User: How can a binder grip a site that pairs a small greasy patch with charged helix side chains and loops rich in glycine and serine? The target is a DUF3888 domain-containing protein from Paenibacillus sp. NEAU-GSW1.

Target sequence: MKKTLIMLVIFGTFFSCFTDVNAKPTNDNQVNCDTLEAMFITLLNPLSVEIILERIGGQGMSYSLSDAKILDIERPEVGGFRFITTIRYNSYTGPHNPPYGIEILTYDITASGAKLLNYTHKIIN

Starting 70-residue minibinder: MTLREKVRDPRNRRYYRRRGRRFLRQYLENRDDYSPGDRAQQLVAIALYSGFPKPYEGSPEELQRYVRRQ

Predicted complex (target, then binder):
């Protein structure tokens, strides 16, 4: 009869050895969307620079990366890896002087790379 | 024909080199008007116009020396 009580006491003391050590959850966090956008625009810029500067460079214009924005992403097929992506760039003359402009590029992005579908250039004023 | 191909064409080279030098001068005279990202973009543009022989990798000093020797 007394042996049963002793086993219960011994069993109760083992619970203090459990430590709930979670790996630091920092790697569970999603990438910051603004940073991902900037990184994506940077990756794409070797294509955009040739397209935009061919259009506006002769006018002494250039464009900003720091305020470039993704306006839209269309994914035509669910689970597919084709993305129709529209990006706005803001352009300027000389060292950030007027006339200013808007450069809107639409890319077809696949595993094979990016292809320009459309380009609209407008002077602001 | 891409802008890079046009820059490499001997018939166009002097035209684009002049544009590259103008952009470099404007960049150097007005650096405070550029954010870090816009400075990087201007240097990419200058490298493109100047026909820099390798992908530009962020050494402004190397690029400036190349442009000035043209």
């Amino acid at each position: 009869m007394k042996k049963t009580l002793i086993m219960l006491v011994i069993f109760g003391t083992f619970f203090s050895c459990f430590t709930d050590v979670n790996a630091k959850p920092t790697n569970d966090n999603q990438v910051n969307c603004d940073t991902l956008e900037a990184m994506f625009i940077t990756l794409l810029n070797p294509l955009s620079v040739e397209i935009i500067l061919e259009r506006i460079g002769g006018q002494g214009m250039s464009y900003s990366l720091s305020d470039a924005k993704i306006l839209d992403i269309e994914r035509p097929e669910v689970g597919g890896f084709r993305f129709i992506t529209t990006i706005r760039y803001n352009s300027y003359t000389g060292p950030h002087n007027p006339p200013y402009g808007i450069e809107i590029l639409t890319y077809d992005i696949t595993a094979s790379g990016a292809k320009l579908l459309n380009y609209t250039h407008k002077i602001i004023n | 024909m891409t802008l890079r191909e046009k820059v490499r064409d001997p018939r166009n080279r002097r035209y684009y080199r002049r544009r590259g030098r103008r952009f470099l001068r404007q960049y150097l005279e007005n650096r405070d008007d550029y954010s870090p990202g816009d400075r990087a973009q201007q240097l990419v543009a200058i490298a493109l116009y100047s026909g820099f022989p390798k992908p530009y990798e962020g050494s402004p000093e190397e690029l400036q020396r190349y442009v000035r020797r043209q």

Advisor: It has to cover the nonpolar atoms while supplying partners for the polar groups it buries. Here that means the target's helical Val49 and Leu53, the acidic Glu50 and Glu54 beside them, and exposed backbone and hydroxyls from Gly57 to Ser66. All structures and binding outcomes here are computed, not measured.

User: Should Leu3→His/Asn30→Pro/Asp38→Ser go into the affinity-maturation round?

Advisor: No; it is predicted to undermine binding severely. The mutant has no reliable modelled placement, so its contacts are unknown. Originally, binder Leu3 rests on the target's helix, Asn30 touches target Pro95, and Asp38 hydrogen-bonds to target Ser64, Ser66, His96 and nearby backbone. Serine may be too short for that network, and proline may disrupt helix 2, but neither is tested alone.

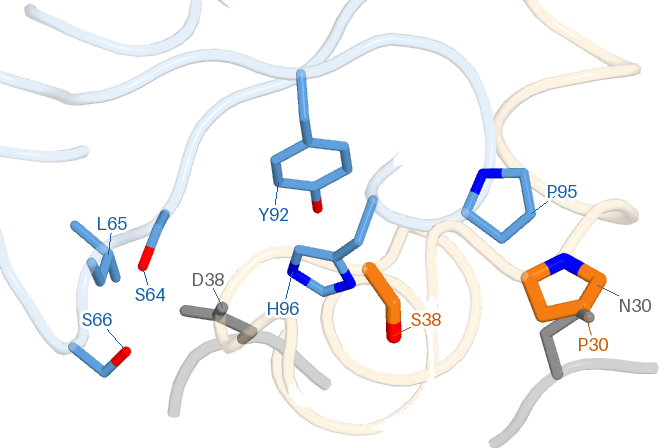
Asp38→Ser and Asn30→Pro, laid onto the earlier pose near target Ser64, Ser66, Pro95 and His96, with old side chains gray, new ones orange and target residues blue. Here and below, any dashes link polar atoms that lie close in one sampled model; the description keeps to bonds found in a majority of the models.

User: Identify the impact of Gln64→Glu on binding strength.

Advisor: Predicted binding strength increases, and this becomes the working design. Neither residue at this helix 4 position holds a target contact, so the contacts offer no direct explanation. Elsewhere, binder Gln26 gains target Gly94 and Pro95, and binder Tyr56 gains target Pro46, while other packing lapses.

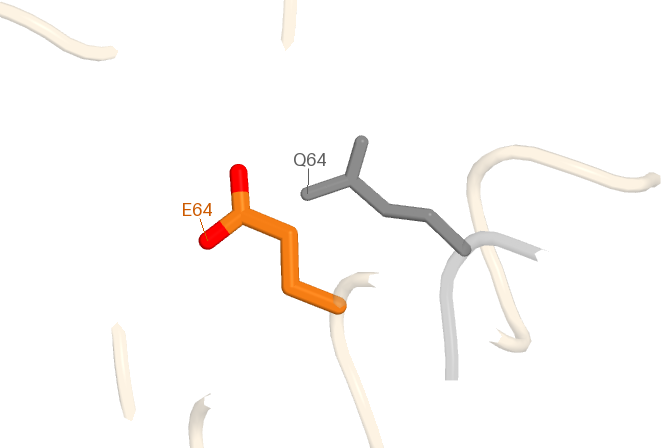
Gln64→Glu, with the old binder laid onto the new pose and no target residue close enough to draw.

User: If you tried Tyr15→Phe/Ser35→Gln/Gln42→Asp, what would you anticipate?

Advisor: Essentially no change in predicted binding, so the working design stays. In helix 3, Asp42 keeps Gln42's hydrogen bond to target Tyr92 and trades target Ser62 for His96. Binder Gln35 settles against target Ser66, while position 15 loses a faint touch on target Gly58. Gains and losses may cancel.

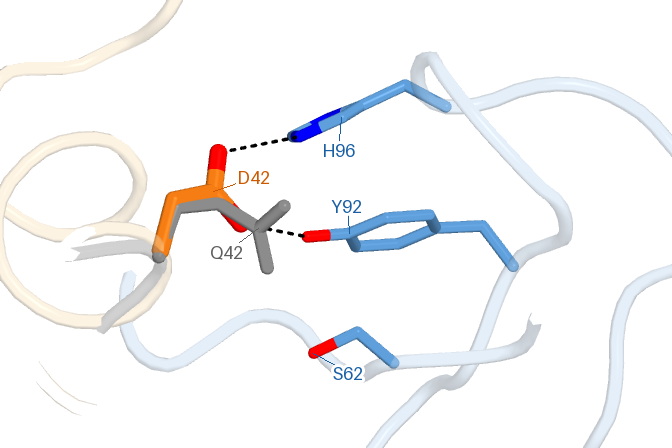
Gln42→Asp beside target Ser62, Tyr92 and His96.

User: Should Arg19→Lys go forward?

Advisor: No; it seems to undermine predicted binding badly. Arg19, in helix 2, lies against target Gly57, whereas lysine only grazes Gly57 and Gly58. Both are positive, so arginine's reach and flat guanidinium group probably suit this loop better.

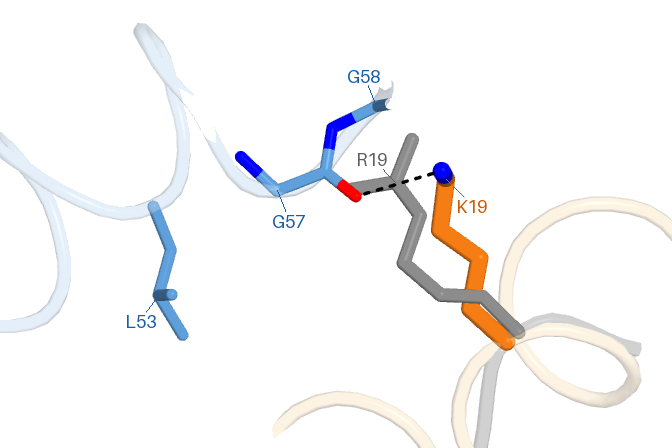
Arg19→Lys near target Leu53, Gly57 and Gly58.

User: What is the impact of Leu3→Tyr/Arg19→Asp/Tyr34→Phe?

Advisor: Computed binding strength falls sharply. Binder Tyr3 keeps leucine's packing on target Glu50 and Leu53 and adds Glu54, but loses the backbone hydrogen bond to Glu50. Binder Phe34 adds target Tyr92 to its His96 contact. The short Asp19 scarcely reaches the target's glycines, making arginine's loss a plausible contributor.

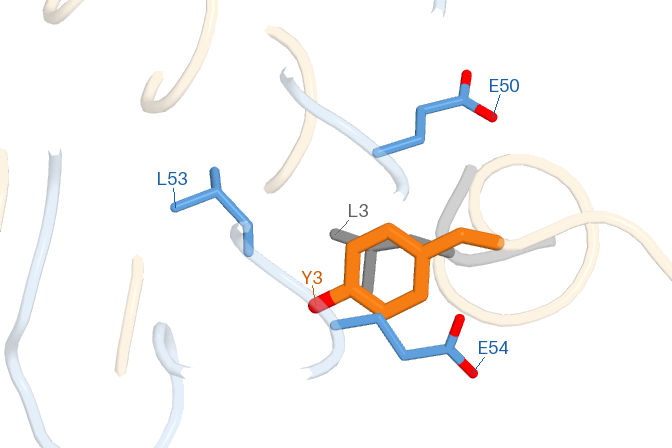
Leu3→Tyr against target Glu50, Leu53 and Glu54.

User: What would you expect from Leu3→Val/Arg19→Leu/Tyr34→Phe?

Advisor: A large predicted decline. Binder Leu19 lies against target Gly57 and Gly58, and Phe34 covers target Tyr92, Pro95 and His96. However, the smaller Val3 loses target Leu53 and the bond to Glu50, and binder Asp38 lets go of target Ser66. Extra packing apparently fails to compensate.

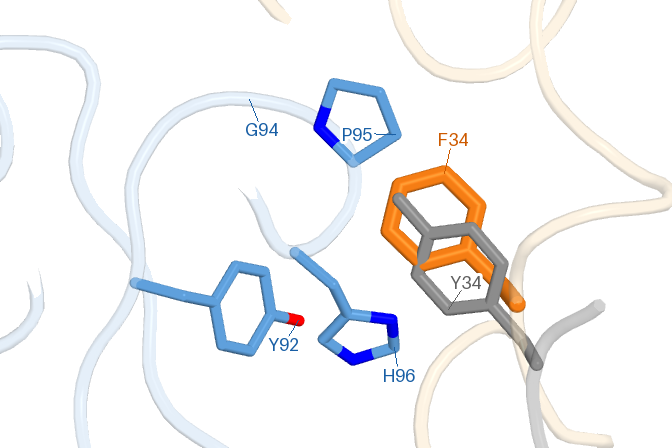
Tyr34→Phe beside target Tyr92, Pro95 and His96.

User: Should Tyr15→Gly go into the maturation round?

Advisor: It is optional; predicted binding seems unaffected, and it is not carried forward. Binder Tyr15 only brushes target Gly58, and glycine makes no lasting contact, so the ring appears to contribute little.

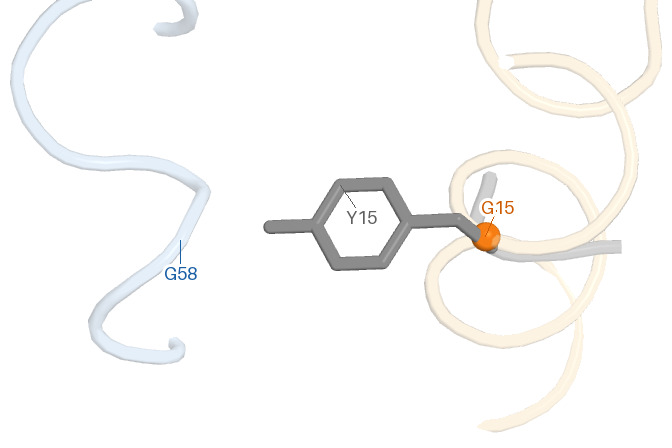
Tyr15→Gly near target Gly58.

User: How does Ser35→Asn/Ala45→Val/Tyr49→Trp affect binding strength?

Advisor: Predicted binding strength decreases. Binder Asn35 gains a hydrogen bond to target Ser66, Val45 fills in against target Leu53 and Ser62, and Trp49 extends from target Leu53 to Gly57 and Gly58. Meanwhile binder Arg19 loses Gly57, and Arg4 loses its backbone bond to target Glu50. The added bulk may displace useful neighbours.

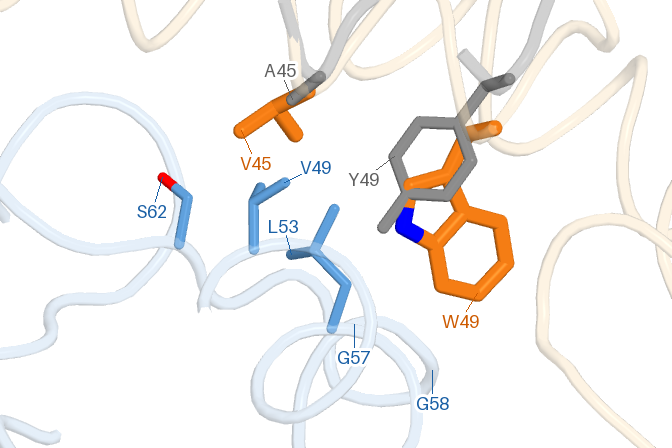
Tyr49→Trp and Ala45→Val near target Leu53, Gly57, Gly58 and Ser62.

User: What would you anticipate from Tyr49→Phe?

Advisor: A steep decline in modelled binding. Both rings, in helix 3, pack against target Leu53, so that contact does not explain it. Binder Arg19 shifts from target Gly57 to Gly58, and binder Asp38 loses its bond to target His96. The hydroxyl may help set the pose indirectly.

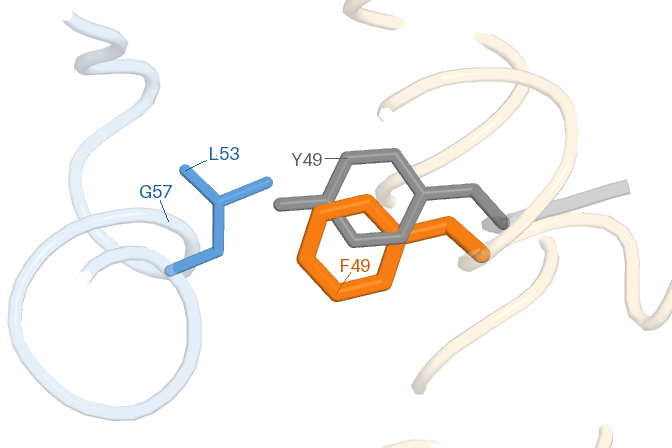
Tyr49→Phe beside target Leu53 and Gly57.

User: Should Arg19→Lys/Gln26→Glu/Glu57→Asp go forward?

Advisor: No; it is predicted to weaken binding. Binder Lys19 now hydrogen-bonds to the backbone of target Gly57, but Glu26 largely gives up glutamine's packing on target Gly94 and Pro95. Binder position 57 stays out of contact, though neighbouring Tyr56 loses target Pro46 and Val49. Lysine is already unfavourable alone, so the other edits need not be responsible.

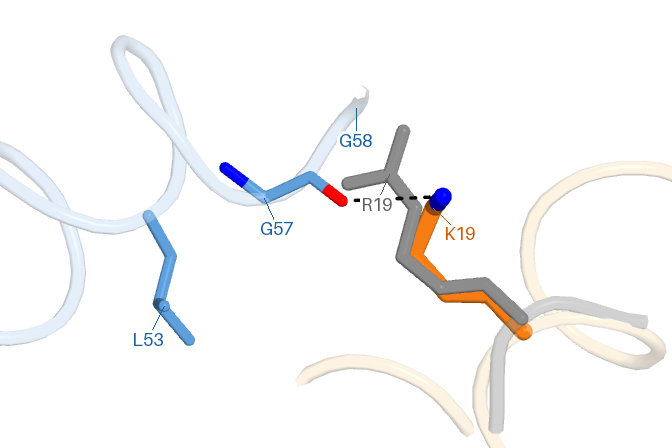
Arg19→Lys by target Leu53, Gly57 and Gly58.

User: Identify the impact of Gln42→Tyr/Ala45→Tyr.

Advisor: Predicted binding strength drops greatly. Where alanine just grazes target Leu53, binder Tyr45 contacts target Val49, Leu53, Ser62 and Tyr63. Binder Tyr42 keeps the bond to target Ser62 but loses the one to Tyr92. Binder Gln26 and Tyr34 also lose packing on the target's Gly94–His96 loop, suggesting that the two rings wedge that side away.

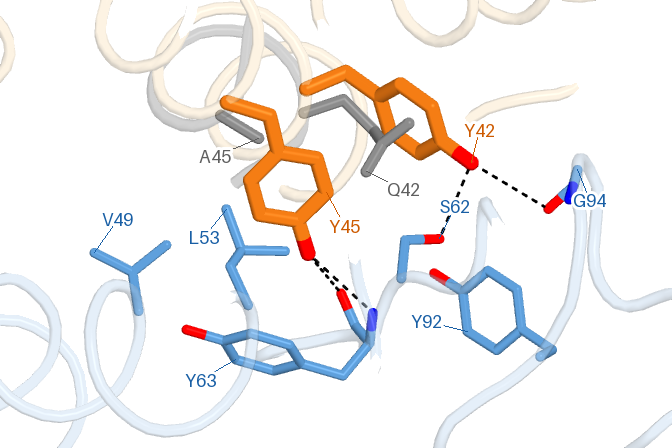
Ala45→Tyr and Gln42→Tyr among target Val49, Leu53, Ser62, Tyr63 and Tyr92.

User: If you tried Leu3→Glu, what would you expect?

Advisor: A decline in predicted binding. The backbone bond to target Glu50 survives, but the helix 1 side chain leaves target Leu53 and lies against Glu50 and Glu54. Trading a hydrophobic contact for a negative charge between two acids is the likely cost.

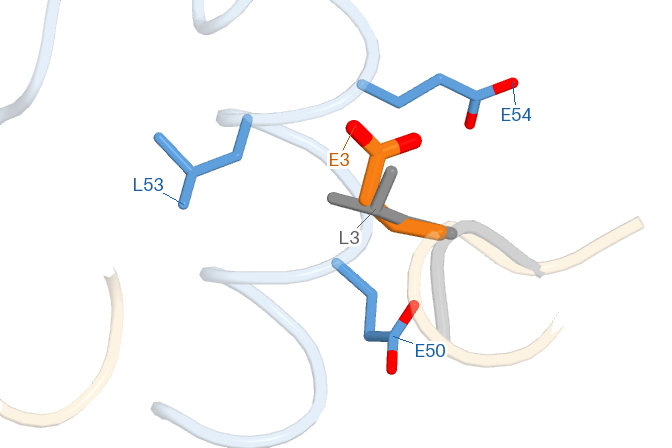
Leu3→Glu against target Glu50, Leu53 and Glu54.

User: Should Val7→Ala/Phe23→Arg/Gln26→Ser go into the maturation round?

Advisor: Yes; it seems to boost predicted binding, and it becomes the working design. Binder Phe23 simply rests on target Gly60, whereas Arg23 hydrogen-bonds to target Ser62 and the backbone of Gly57 and Met61. Ser26 withdraws from target Gly94 and Pro95, binder Tyr34 gains target Tyr92 and Pro95, and Arg19 loses Gly57. Position 7 stays out of contact. Arginine's donors suit exposed carbonyls, though the credit belongs to the set.

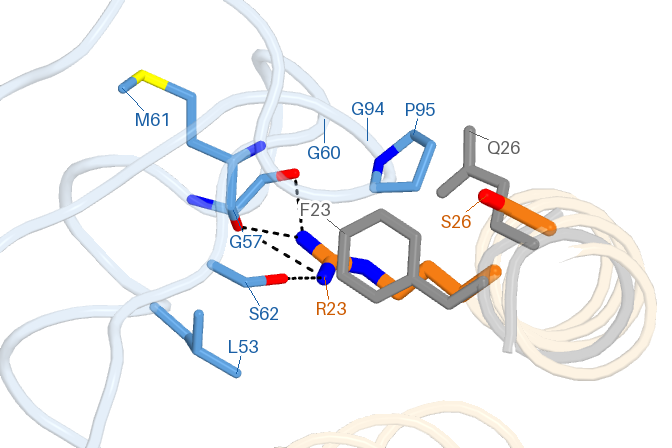
Phe23→Arg and Gln26→Ser near target Gly57, Met61, Ser62, Gly94 and Pro95.

User: What does Glu57→Arg do to binding strength?

Advisor: It lowers it in the prediction. Neither residue contacts the target steadily, but the adjacent binder Tyr56 loses its packing on target Pro46 and Val49 and its hydrogen bond to Glu50. The charge reversal may unsettle this binder loop.

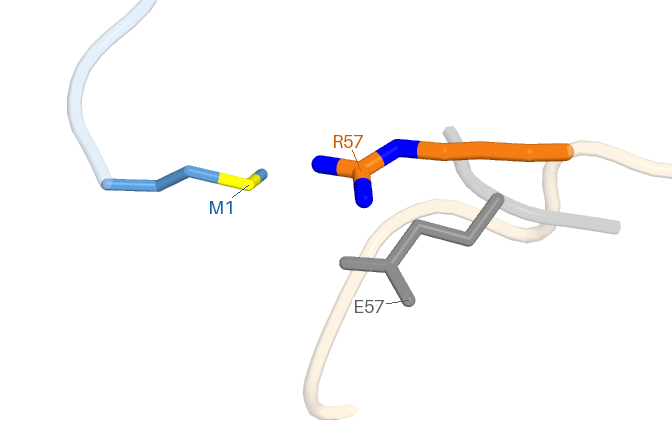
Glu57→Arg with target Met1.

User: What would you anticipate from Glu29→Ala/Ala45→Glu?

Advisor: A predicted improvement, making this the working design. Binder Glu45 packs against target Leu53 and Ser62 and hydrogen-bonds to Ser62, while binder Tyr49 gains packing on Leu53. Glutamate's methylenes and polar tip plausibly suit this border between greasy and polar surface. Position 29 makes no steady contact, but an indirect contribution remains possible.

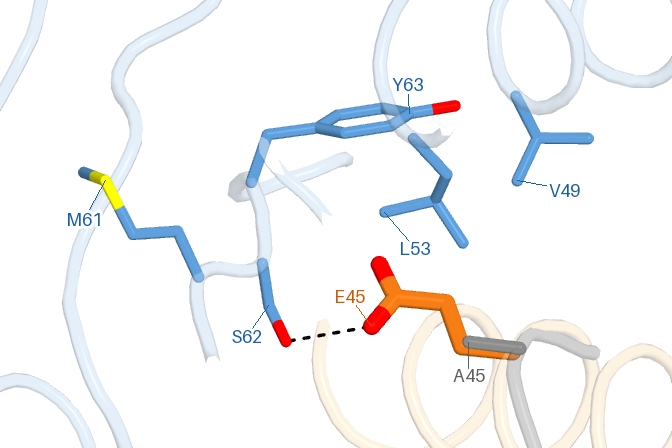
Ala45→Glu beside target Leu53, Met61 and Ser62.

User: Should Tyr49→His go forward?

Advisor: No; it is expected to undermine binding. Binder Tyr49 now spans target Leu53 and Gly57, whereas histidine barely reaches Leu53. The smaller, more polar ring probably covers this patch poorly.

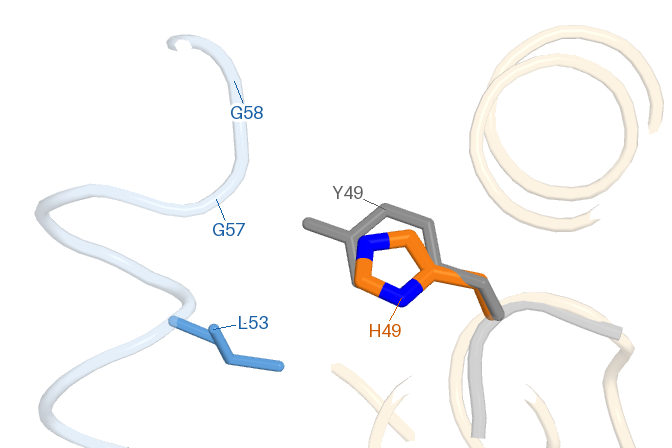
Tyr49→His near target Leu53, Gly57 and Gly58.

User: Identify the impact of Tyr34→Leu/Glu45→Arg.

Advisor: Computed binding strength decreases markedly. Binder Leu34 only skims the target's Pro95 and His96, losing tyrosine's packing on these and Tyr92. Binder Arg45 keeps target Leu53 and bonds to the backbone of Met61, but loses Ser62, and binder Arg23 loses its hydrogen bonds to that stretch. The arginines may repel each other or compete for the same backbone.

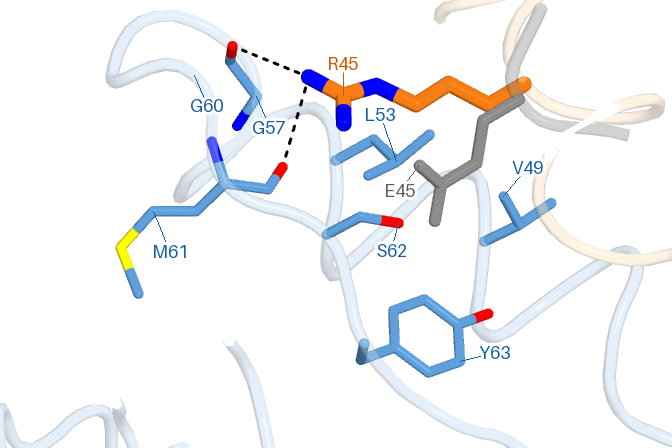
Glu45→Arg near target Leu53, Gly57, Met61 and Ser62.

User: Which design comes out best, and what does this target want?

Advisor: The best carries Val7→Ala/Phe23→Arg/Gln26→Ser/Glu29→Ala/Ala45→Glu/Gln64→Glu. It is predicted to bind far better than the start, with a confidently modelled interface.

Final sequence: MTLREKARDPRNRRYYRRRGRRRLRSYLANRDDYSPGDRAQQLVEIALYSGFPKPYEGSPEELERYVRRQ

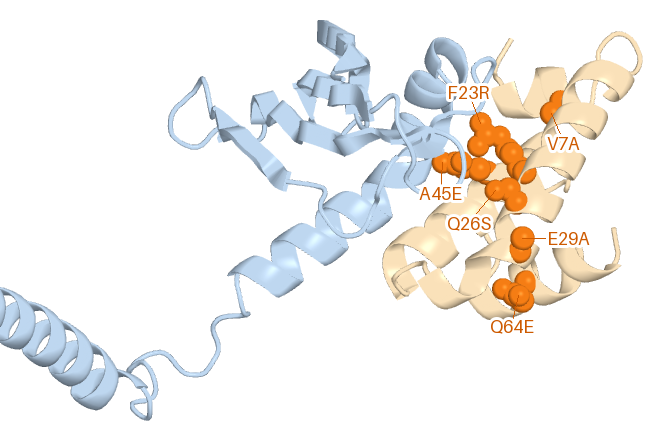
The final complex, with the target pale blue, the binder pale orange and side chains that differ from the start as orange spheres.

Along the target's helix, the predictions favor hydrophobic cover for Val49 and Leu53, supplied by binder Leu3, Val44 and Tyr49. At position 49, tyrosine beats both phenylalanine and histidine. Target Glu50 bonds to the binder's helix 1 backbone and Tyr56, while target Glu54 forms a salt bridge with binder Lys6.

From target Gly57 to Ser66, they favor hydrogen-bonding side chains: binder Arg23 for exposed backbone, Glu45 and Gln42 for Ser62, Gln41 for Tyr63, and Asp38 for Ser64, Ser66 and nearby His96. An aromatic ring at binder position 34 covers target Tyr92, Pro95 and His96. Most of these roles rest on modelled contacts and combined edits. Single edits support keeping binder Arg19 and Glu64, although neither has a steady final contact.

The predictions argue against an acid at binder position 3, lysine at 19, arginine at 57, paired large rings at 42 and 45, and probably arginine at 45 alongside Arg23. Added contacts that cost existing ones often leave predicted binding weaker.